User: The target is an HPr domain-containing protein from Hungatella hathewayi: MMEREVICGLPAGIHARTAVELYCLAKKYSGTMTLEHEGVCSNLLSMLDIMRLNVACGDKVRLAIQSPEETMAMEAIVNYIQGGQL

The starting nanobody, numbered sequentially like the target, is: QVQLVESGGGLVQPGGSLRLSCAASGSVSTYLSMGWYRQAPGEQRESVASMDVLGTTTYADSVKGRFTISRDNAKNTVALQMNSLKPEDTAVYYCHAEYVEPLKLKDYWGQGTQVTVSS

Folding the sequences together gives this model.
């Protein structure tokens, strides 16, 4: 299992289009992937969980991944949340 | 409300080609995926091809290599190019879309377009 704290660099935060893109990105990987913000944990394989996140640009989030692919998944998801392109 | 309108169905000989098109209109929401299902008489509706917001495609095994899904985001349309058609491809083809609305996922379906592959 890998865990990281990440500062959100997406100008619009995580909602609407970015929430859908995050969901679709996470679905490429197997295992357990959660994002925690202000005590609320969200399953990245649940579109509804992601929609309930209230993450703005500059917010700190905690990403936890347990997967055979956890190194690749962590790199891809962290890069996206930090404002990287897809 | 999103409305889906299919076009491009018809009668074609085995080995022929057809191109289906689906235009989405109505309330603007963030789409999750768009694609095609089909249903032959007496059978359950099955997924044929889909494409998500990242452009990731999924195809039924029975159509891989013969069908190609494509999308024009500017026109909010999705197309299905069907090559090397076989009689077993005969079905009503439905456009399907998943949209993200506030705190729910919503599925939309077209009315369907008939594809008949016959000598």
């Amino acid at each position: 299992m890998m865990e990281r704290e990440v500062i959100c660099g997406l100008p619009a935060g995580i909602h609407a289009r970015t929430a859908v893109e995050l969901y679709c990105l996470a679905k490429k990987y197997s295992g357990t992937m959660t994002l925690e913000h202000e005590g609320v944990c969200s399953n990245l394989l649940s579109m509804l969980d992601i929609m309930r996140l209230n993450v703005a640009c500059g917010d700190k989030v905690r990403l936890a991944i347990q997967s055979p692919e956890e190194t690749m998944a962590m790199e891809a998801i962290v890069n996206y949340i930090q404002g990287g392109q897809l | 409300q999103v409305q889906l309108v299919e076009s491009g169905g018809g009668l074609v000989q085995p080995g022929g080609s057809l191109r289906l098109s689906c235009a989405a209109s109505g309330s603007v929401s963030t789409y999750l995926s768009m694609g095609w299902y089909r249903q032959a008489p007496g059978e359950q509706r099955e997924s044929v091809a889909s494409m998500d917001v990242l452009g990731t495609t999924t195809y039924a095994d029975s159509v891989k290599g013969r069908f190609t899904i494509s999308r024009d985001n500017a026109k909010n349309t999705v197309a299905l190019q069907m090559n090397s058609l076989k009689p077993e491809d005969t079905a009503v083809y439905y456009c399907h879309a998943e949209y993200v609305e506030p705190l729910k996922l919503k599925d939309y379906w077209g009315q369907g377009t008939q594809v008949t592959v016959s000598s």

All structures and binding effects here are computed, not measured.

True or false: a nanobody with asparagine in place of Pro102 and isoleucine in place of Leu103 would outperform this starting parent.

Advisor: False, it is predicted to underperform badly. In the parent, both CDR3 residues graze target Met51, and Leu103 also brushes target Leu48 and Arg52. The variant cannot be placed reliably. Proline restricts the backbone, so losing it may loosen the loop.

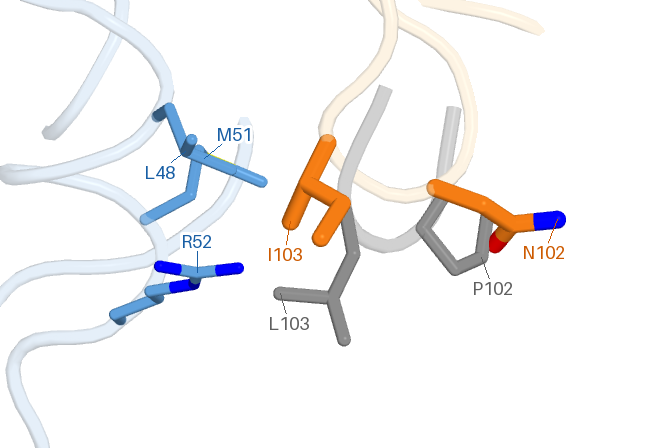
Isoleucine in place of Leu103 and asparagine in place of Pro102 near target Leu48, Met51 and Arg52, with old side chains gray, new ones orange and target residues blue. Each close-up shows one of several predicted models, with close polar atoms joined by dashes; some don't hold up in repeat predictions, and the text doesn't count them.

User: How do isoleucine in place of Thr30 and lysine in place of Thr58 change binding?

Advisor: They erode predicted binding. In CDR1, Ile30 keeps threonine's contacts with target Arg17 and Val20 and adds Ala16, but binder Val53 loses its packing against Arg17. In CDR2, Thr58 has no stable partner, whereas Lys58 sits near target Lys27, where the positive charges may repel.

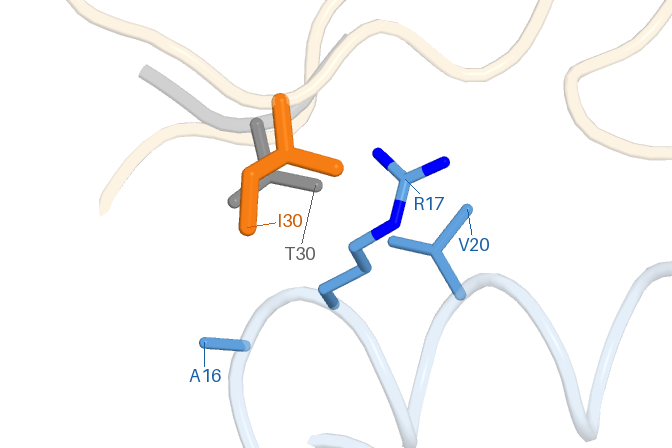
Isoleucine in place of Thr30, beside target Ala16, Arg17 and Val20.

User: What is the net effect of histidine in place of Tyr31, threonine in place of Leu32, serine in place of Asp52 and alanine in place of Leu105?

Advisor: A large loss in predicted binding. The parent's Leu32, Asp52 and Leu105 rest against target Tyr23, Cys24 and Met47 respectively, while its Tyr31 skims Arg17 and Val20. No dependable binding mode emerges, perhaps because shrinking both leucines removes nonpolar surface.

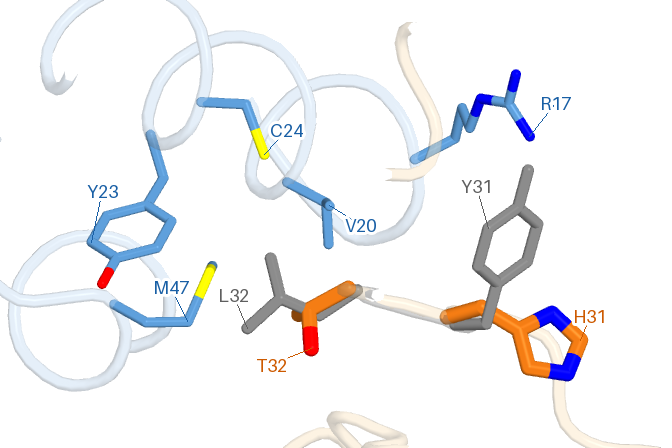
Histidine in place of Tyr31 and threonine in place of Leu32, overlaid on the parent's pose near target Arg17, Val20 and Tyr23.

User: Is alanine in place of Val53 with tryptophan in place of Leu54 better, worse or the same?

Advisor: Far worse, by prediction. In the parent's CDR2, Val53 lies against target Arg17, Val20, Glu21 and Cys24, and Leu54 against target Glu21, Cys24, Leu25 and Leu86. The variant's position is uncertain. Alanine may leave a gap along this helix, while tryptophan may crowd it.

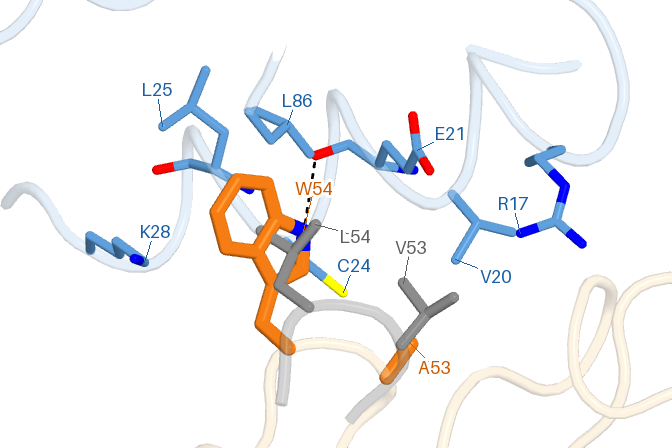
Tryptophan in place of Leu54 and alanine in place of Val53, near target Val20, Glu21, Cys24 and Leu25.

User: True or false: glutamate in place of Asp52 with asparagine in place of Pro102 would beat the parent.

Advisor: False, expected binding is much weaker. The parent's Asp52 meets target Cys24 and its Pro102 grazes Met51, but the variant has no trustworthy placement. Glutamate keeps the charge, so its extra length or the missing proline could be responsible.

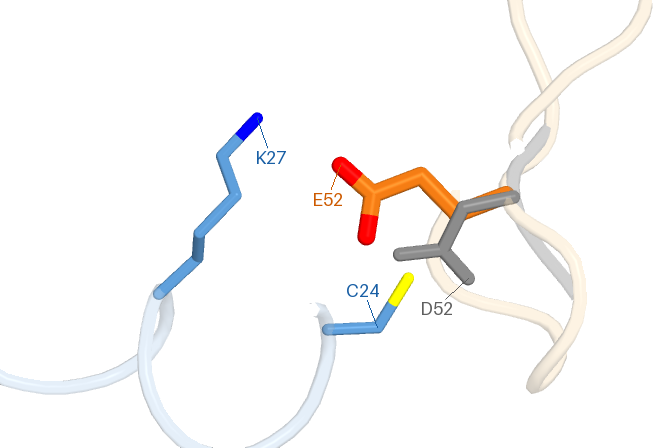
Glutamate in place of Asp52, overlaid on the parent's pose beside target Cys24 and Lys27.

User: Explain briefly what happens with tryptophan in place of Thr30, isoleucine in place of Leu32, asparagine in place of Val53 and phenylalanine in place of Val100.

Advisor: Modelled binding drops sharply. The parent's Thr30, Val53 and Val100 converge on target Val20, with its Leu32 on Tyr23. Two bulky rings might overfill that space, although the variant's contacts are too uncertain to tell.

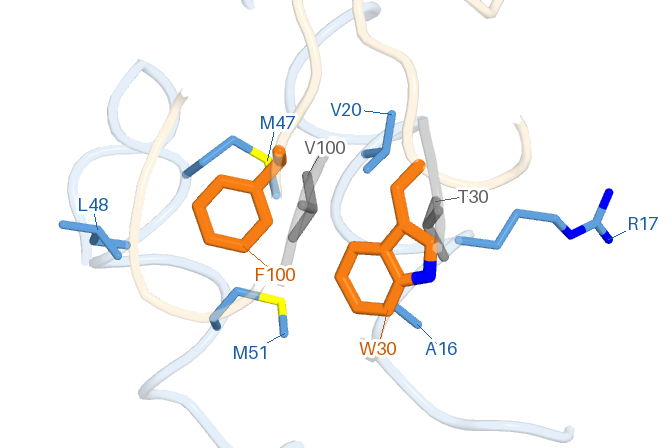
Phenylalanine in place of Val100 and tryptophan in place of Thr30, near target Arg17, Val20, Met47 and Met51.

User: What is the net effect of lysine in place of Leu32 and tyrosine in place of Lys104?

Advisor: A large predicted loss. Binder Leu32 lies against target Tyr23, while binder Lys104 only brushes Leu48 and Met51. The variant finds no convincing fit, possibly because a charge replaces a nonpolar contact.

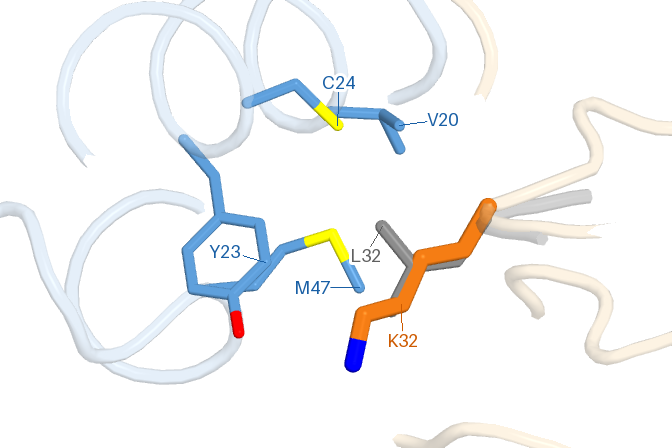
Lysine in place of Leu32, near target Val20, Tyr23, Cys24 and Met47.

User: Is methionine in place of both Leu54 and Val100 better, worse or the same?

Advisor: Much worse in computed binding. The parent's Leu54 reaches target Leu25 and Leu86, and its Val100 meets Val20, Met47 and Met51. The new contacts are unresolved. Methionine is also nonpolar, so shape or flexibility may matter here.

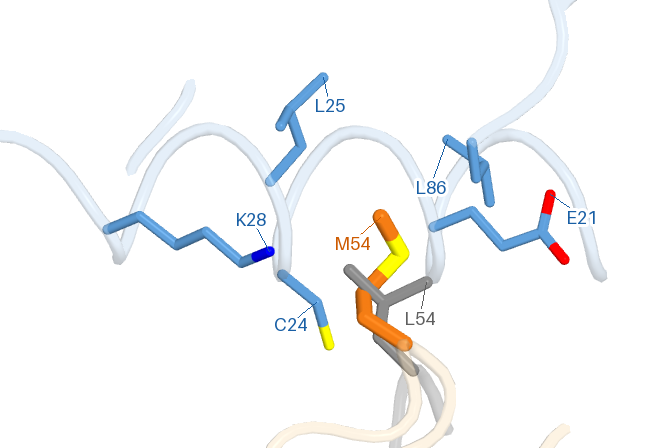
Methionine in place of Leu54, near target Glu21, Cys24, Leu25 and Leu86.

User: True or false: arginine in place of both Leu32 and Leu54 would outperform the parent.

Advisor: False, it is predicted to fall far short. Arginine at binder position 54 could in principle pair with target Glu21, but no reliable complex appears. The leucines cover target Tyr23, Leu25 and Leu86, where burying charges is probably costly.

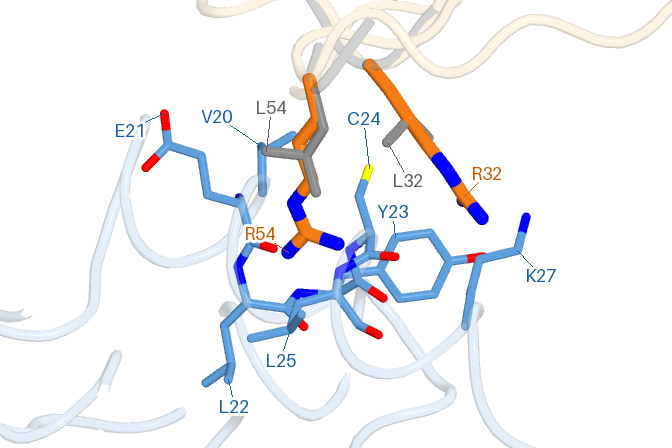
Arginine in place of Leu32 and Leu54, overlaid on the parent's pose near target Glu21, Tyr23 and Leu25.

User: How does binding change with aspartate in place of Thr30, glutamate in place of Asp52, alanine in place of Val53 and phenylalanine in place of Leu54?

Advisor: This step severely erodes predicted binding. All four original residues lie along the target helix from Arg17 to Leu25, and the variant has no clear seat there. Reshaping three consecutive CDR2 side chains may spoil the fit.

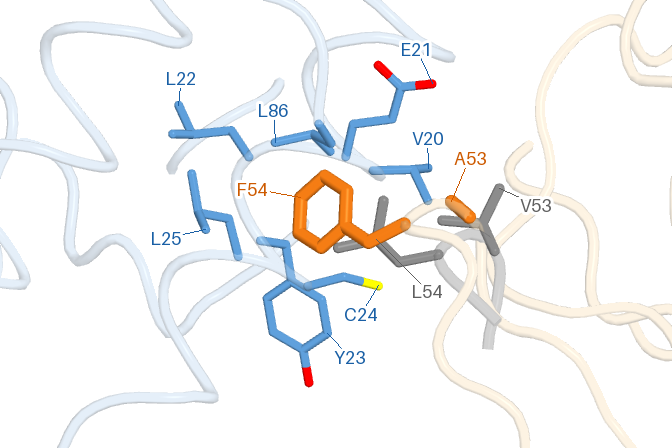
Phenylalanine in place of Leu54 and alanine in place of Val53, near target Val20, Glu21, Cys24 and Leu25.

User: What is the net effect of isoleucine in place of Thr30, valine in place of Leu32, tyrosine in place of Val53 and lysine in place of Thr58?

Advisor: A net gain in predicted binding, and this becomes the parent. Ile30 adds target Ala16, and Val32 keeps target Tyr23 while adding Val20. Tyr53 retains target Arg17, Val20 and Glu21 but leaves Cys24. Binder Lys58 has no lasting contact, and binder Val100 loosens from Val20 and Met47.

Ile30 and Lys58 fare worse without the other two, which points to Val32, Tyr53 or both. Tyrosine's flat ring may suit the long stems of arginine and glutamate.

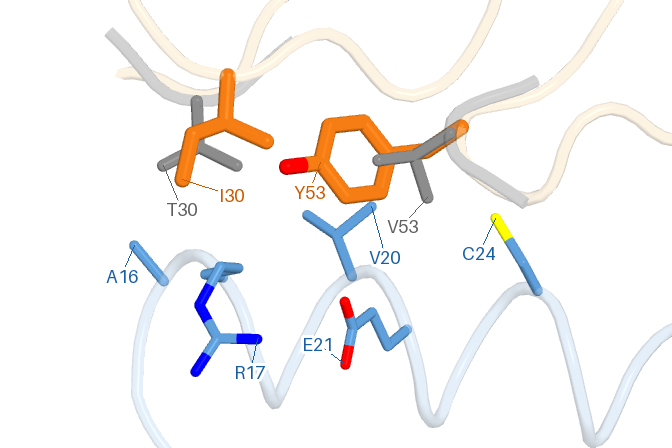
Tyrosine in place of Val53 and isoleucine in place of Thr30, near target Ala16, Arg17, Val20 and Glu21.

User: Is glycine in place of Asp52 with methionine in place of Leu105 better than this parent, worse or the same?

Advisor: Far worse, as modelled. The original residues sit against target Cys24 and Met47 respectively, and the variant cannot be positioned with confidence. Glycine frees the backbone and methionine is more flexible than leucine, so either could unsettle a contact.

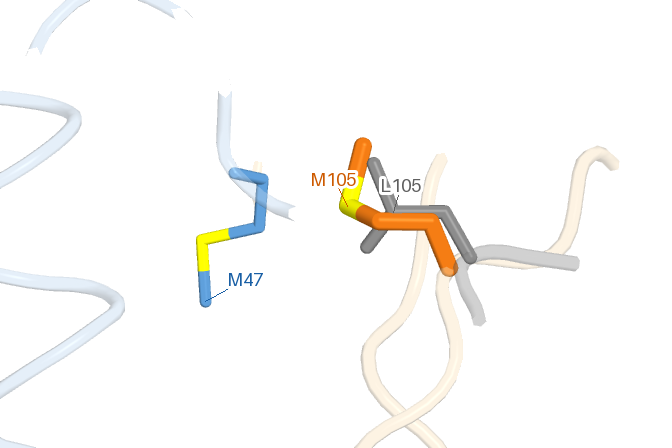
Methionine in place of Leu105, beside target Met47.

User: True or false: phenylalanine in place of Thr56 with leucine in place of Val100 would outperform the parent.

Advisor: False, it is expected to underperform. Glancing contacts become closer packing, for Phe56 against target Lys28 and for Leu100 against target Val20, Met47 and Met51. Binder Tyr53 also gains a hydrogen bond to target Arg17. These added contacts do not explain the loss.

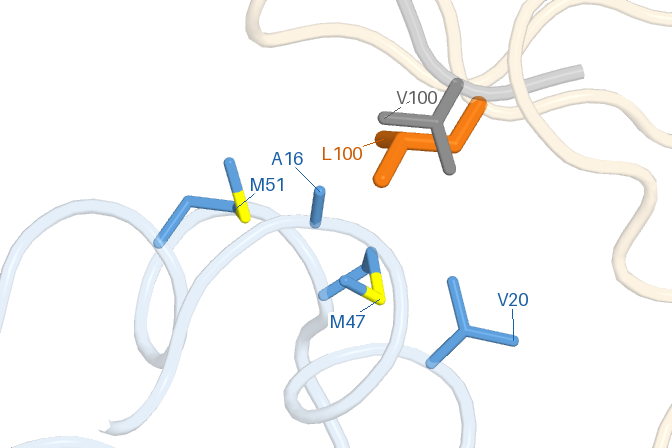
Leucine in place of Val100, near target Ala16, Val20, Met47 and Met51.

User: Explain briefly how leucine in place of Ile30 and isoleucine in place of Leu54 change binding.

Advisor: They boost predicted binding, and both carry forward. Leu30 keeps target Ala16 and Val20 but drops Arg17. Ile54 retains target Glu21, Cys24, Leu25 and Leu86. Moving a branch at constant size may refine the fit, though this step isolates neither substitution.

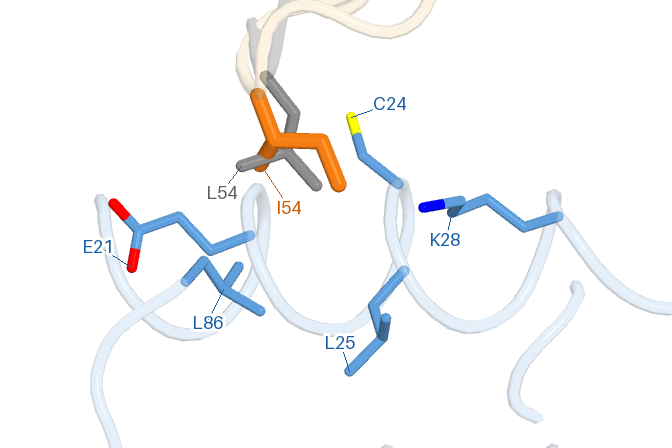
Isoleucine in place of Leu54, near target Glu21, Cys24, Leu25 and Leu86.

User: What is the net effect of tryptophan in place of Asp52, histidine in place of Tyr53, tryptophan in place of Glu101 and serine in place of Leu103?

Advisor: A large loss in computed binding. The parent's Asp52 and Tyr53 press against the target helix, while its Glu101 and Leu103 only skim Met51 and Leu48 respectively. The variant's arrangement is unclear, but tryptophan may be too bulky beside target Cys24.

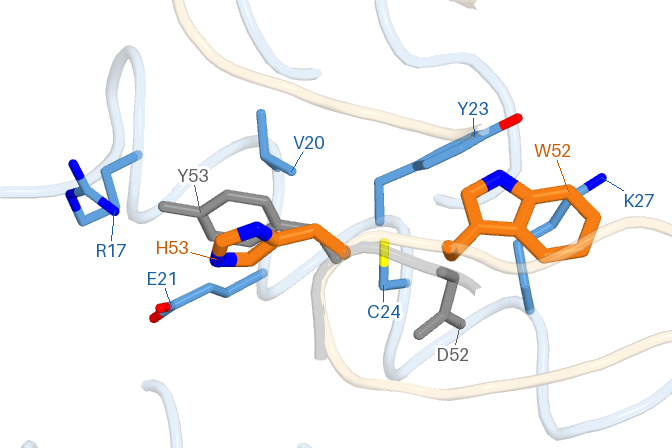
Histidine in place of Tyr53 and tryptophan in place of Asp52, near target Arg17, Val20, Glu21 and Cys24.

User: Is aspartate in place of Tyr31 with leucine in place of Asp52 better, worse or the same?

Advisor: Much worse, by prediction. The parent's Tyr31 brushes target Val20 and its Asp52 meets Cys24, whereas the variant has no credible placement. Either original residue might also support its loop's shape.

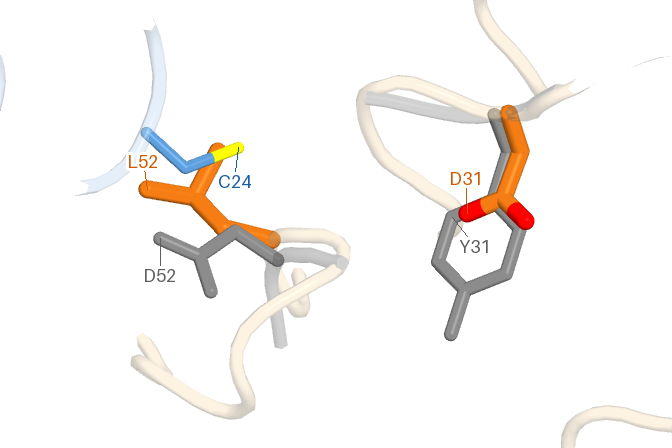
Leucine in place of Asp52 and aspartate in place of Tyr31, with target Cys24.

User: Which design is best overall, and what does this target want?

Advisor: The best carries Leu30, Val32, Tyr53, Ile54 and Lys58. It is predicted to bind far better than the start, with moderate confidence in its interface: QVQLVESGGGLVQPGGSLRLSCAASGSVSLYVSMGWYRQAPGEQRESVASMDYIGTTKYADSVKGRFTISRDNAKNTVALQMNSLKPEDTAVYYCHAEYVEPLKLKDYWGQGTQVTVSS

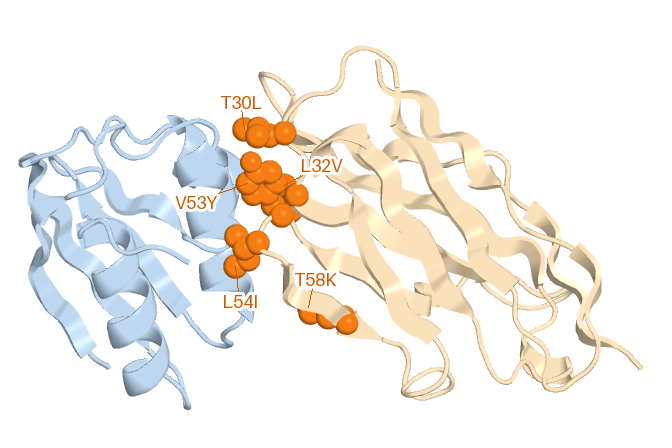
The final complex, with the target pale blue, the binder pale orange and side chains that differ from the start as orange spheres.

The predictions favor closely fitted, mostly nonpolar packing. In CDR1, that means aliphatic side chains: leucine at 30 for target Ala16 and Val20, and valine at 32 for Tyr23. In CDR2, they favor aspartate at 52 against target Cys24, tyrosine at 53 across Arg17, Val20 and Glu21, and isoleucine at 54 against Glu21, Cys24, Leu25 and Leu86. In CDR3, Val100 and Leu105 supply branched nonpolar partners for target Met51 and Met47 respectively.

The predictions disfavor variants that replace binder Asp52, Pro102 or Leu105, put positive charge at 32 or 54, put a ring at 54, or enlarge Val100. These substitutions always come with others, so each warning is an inference.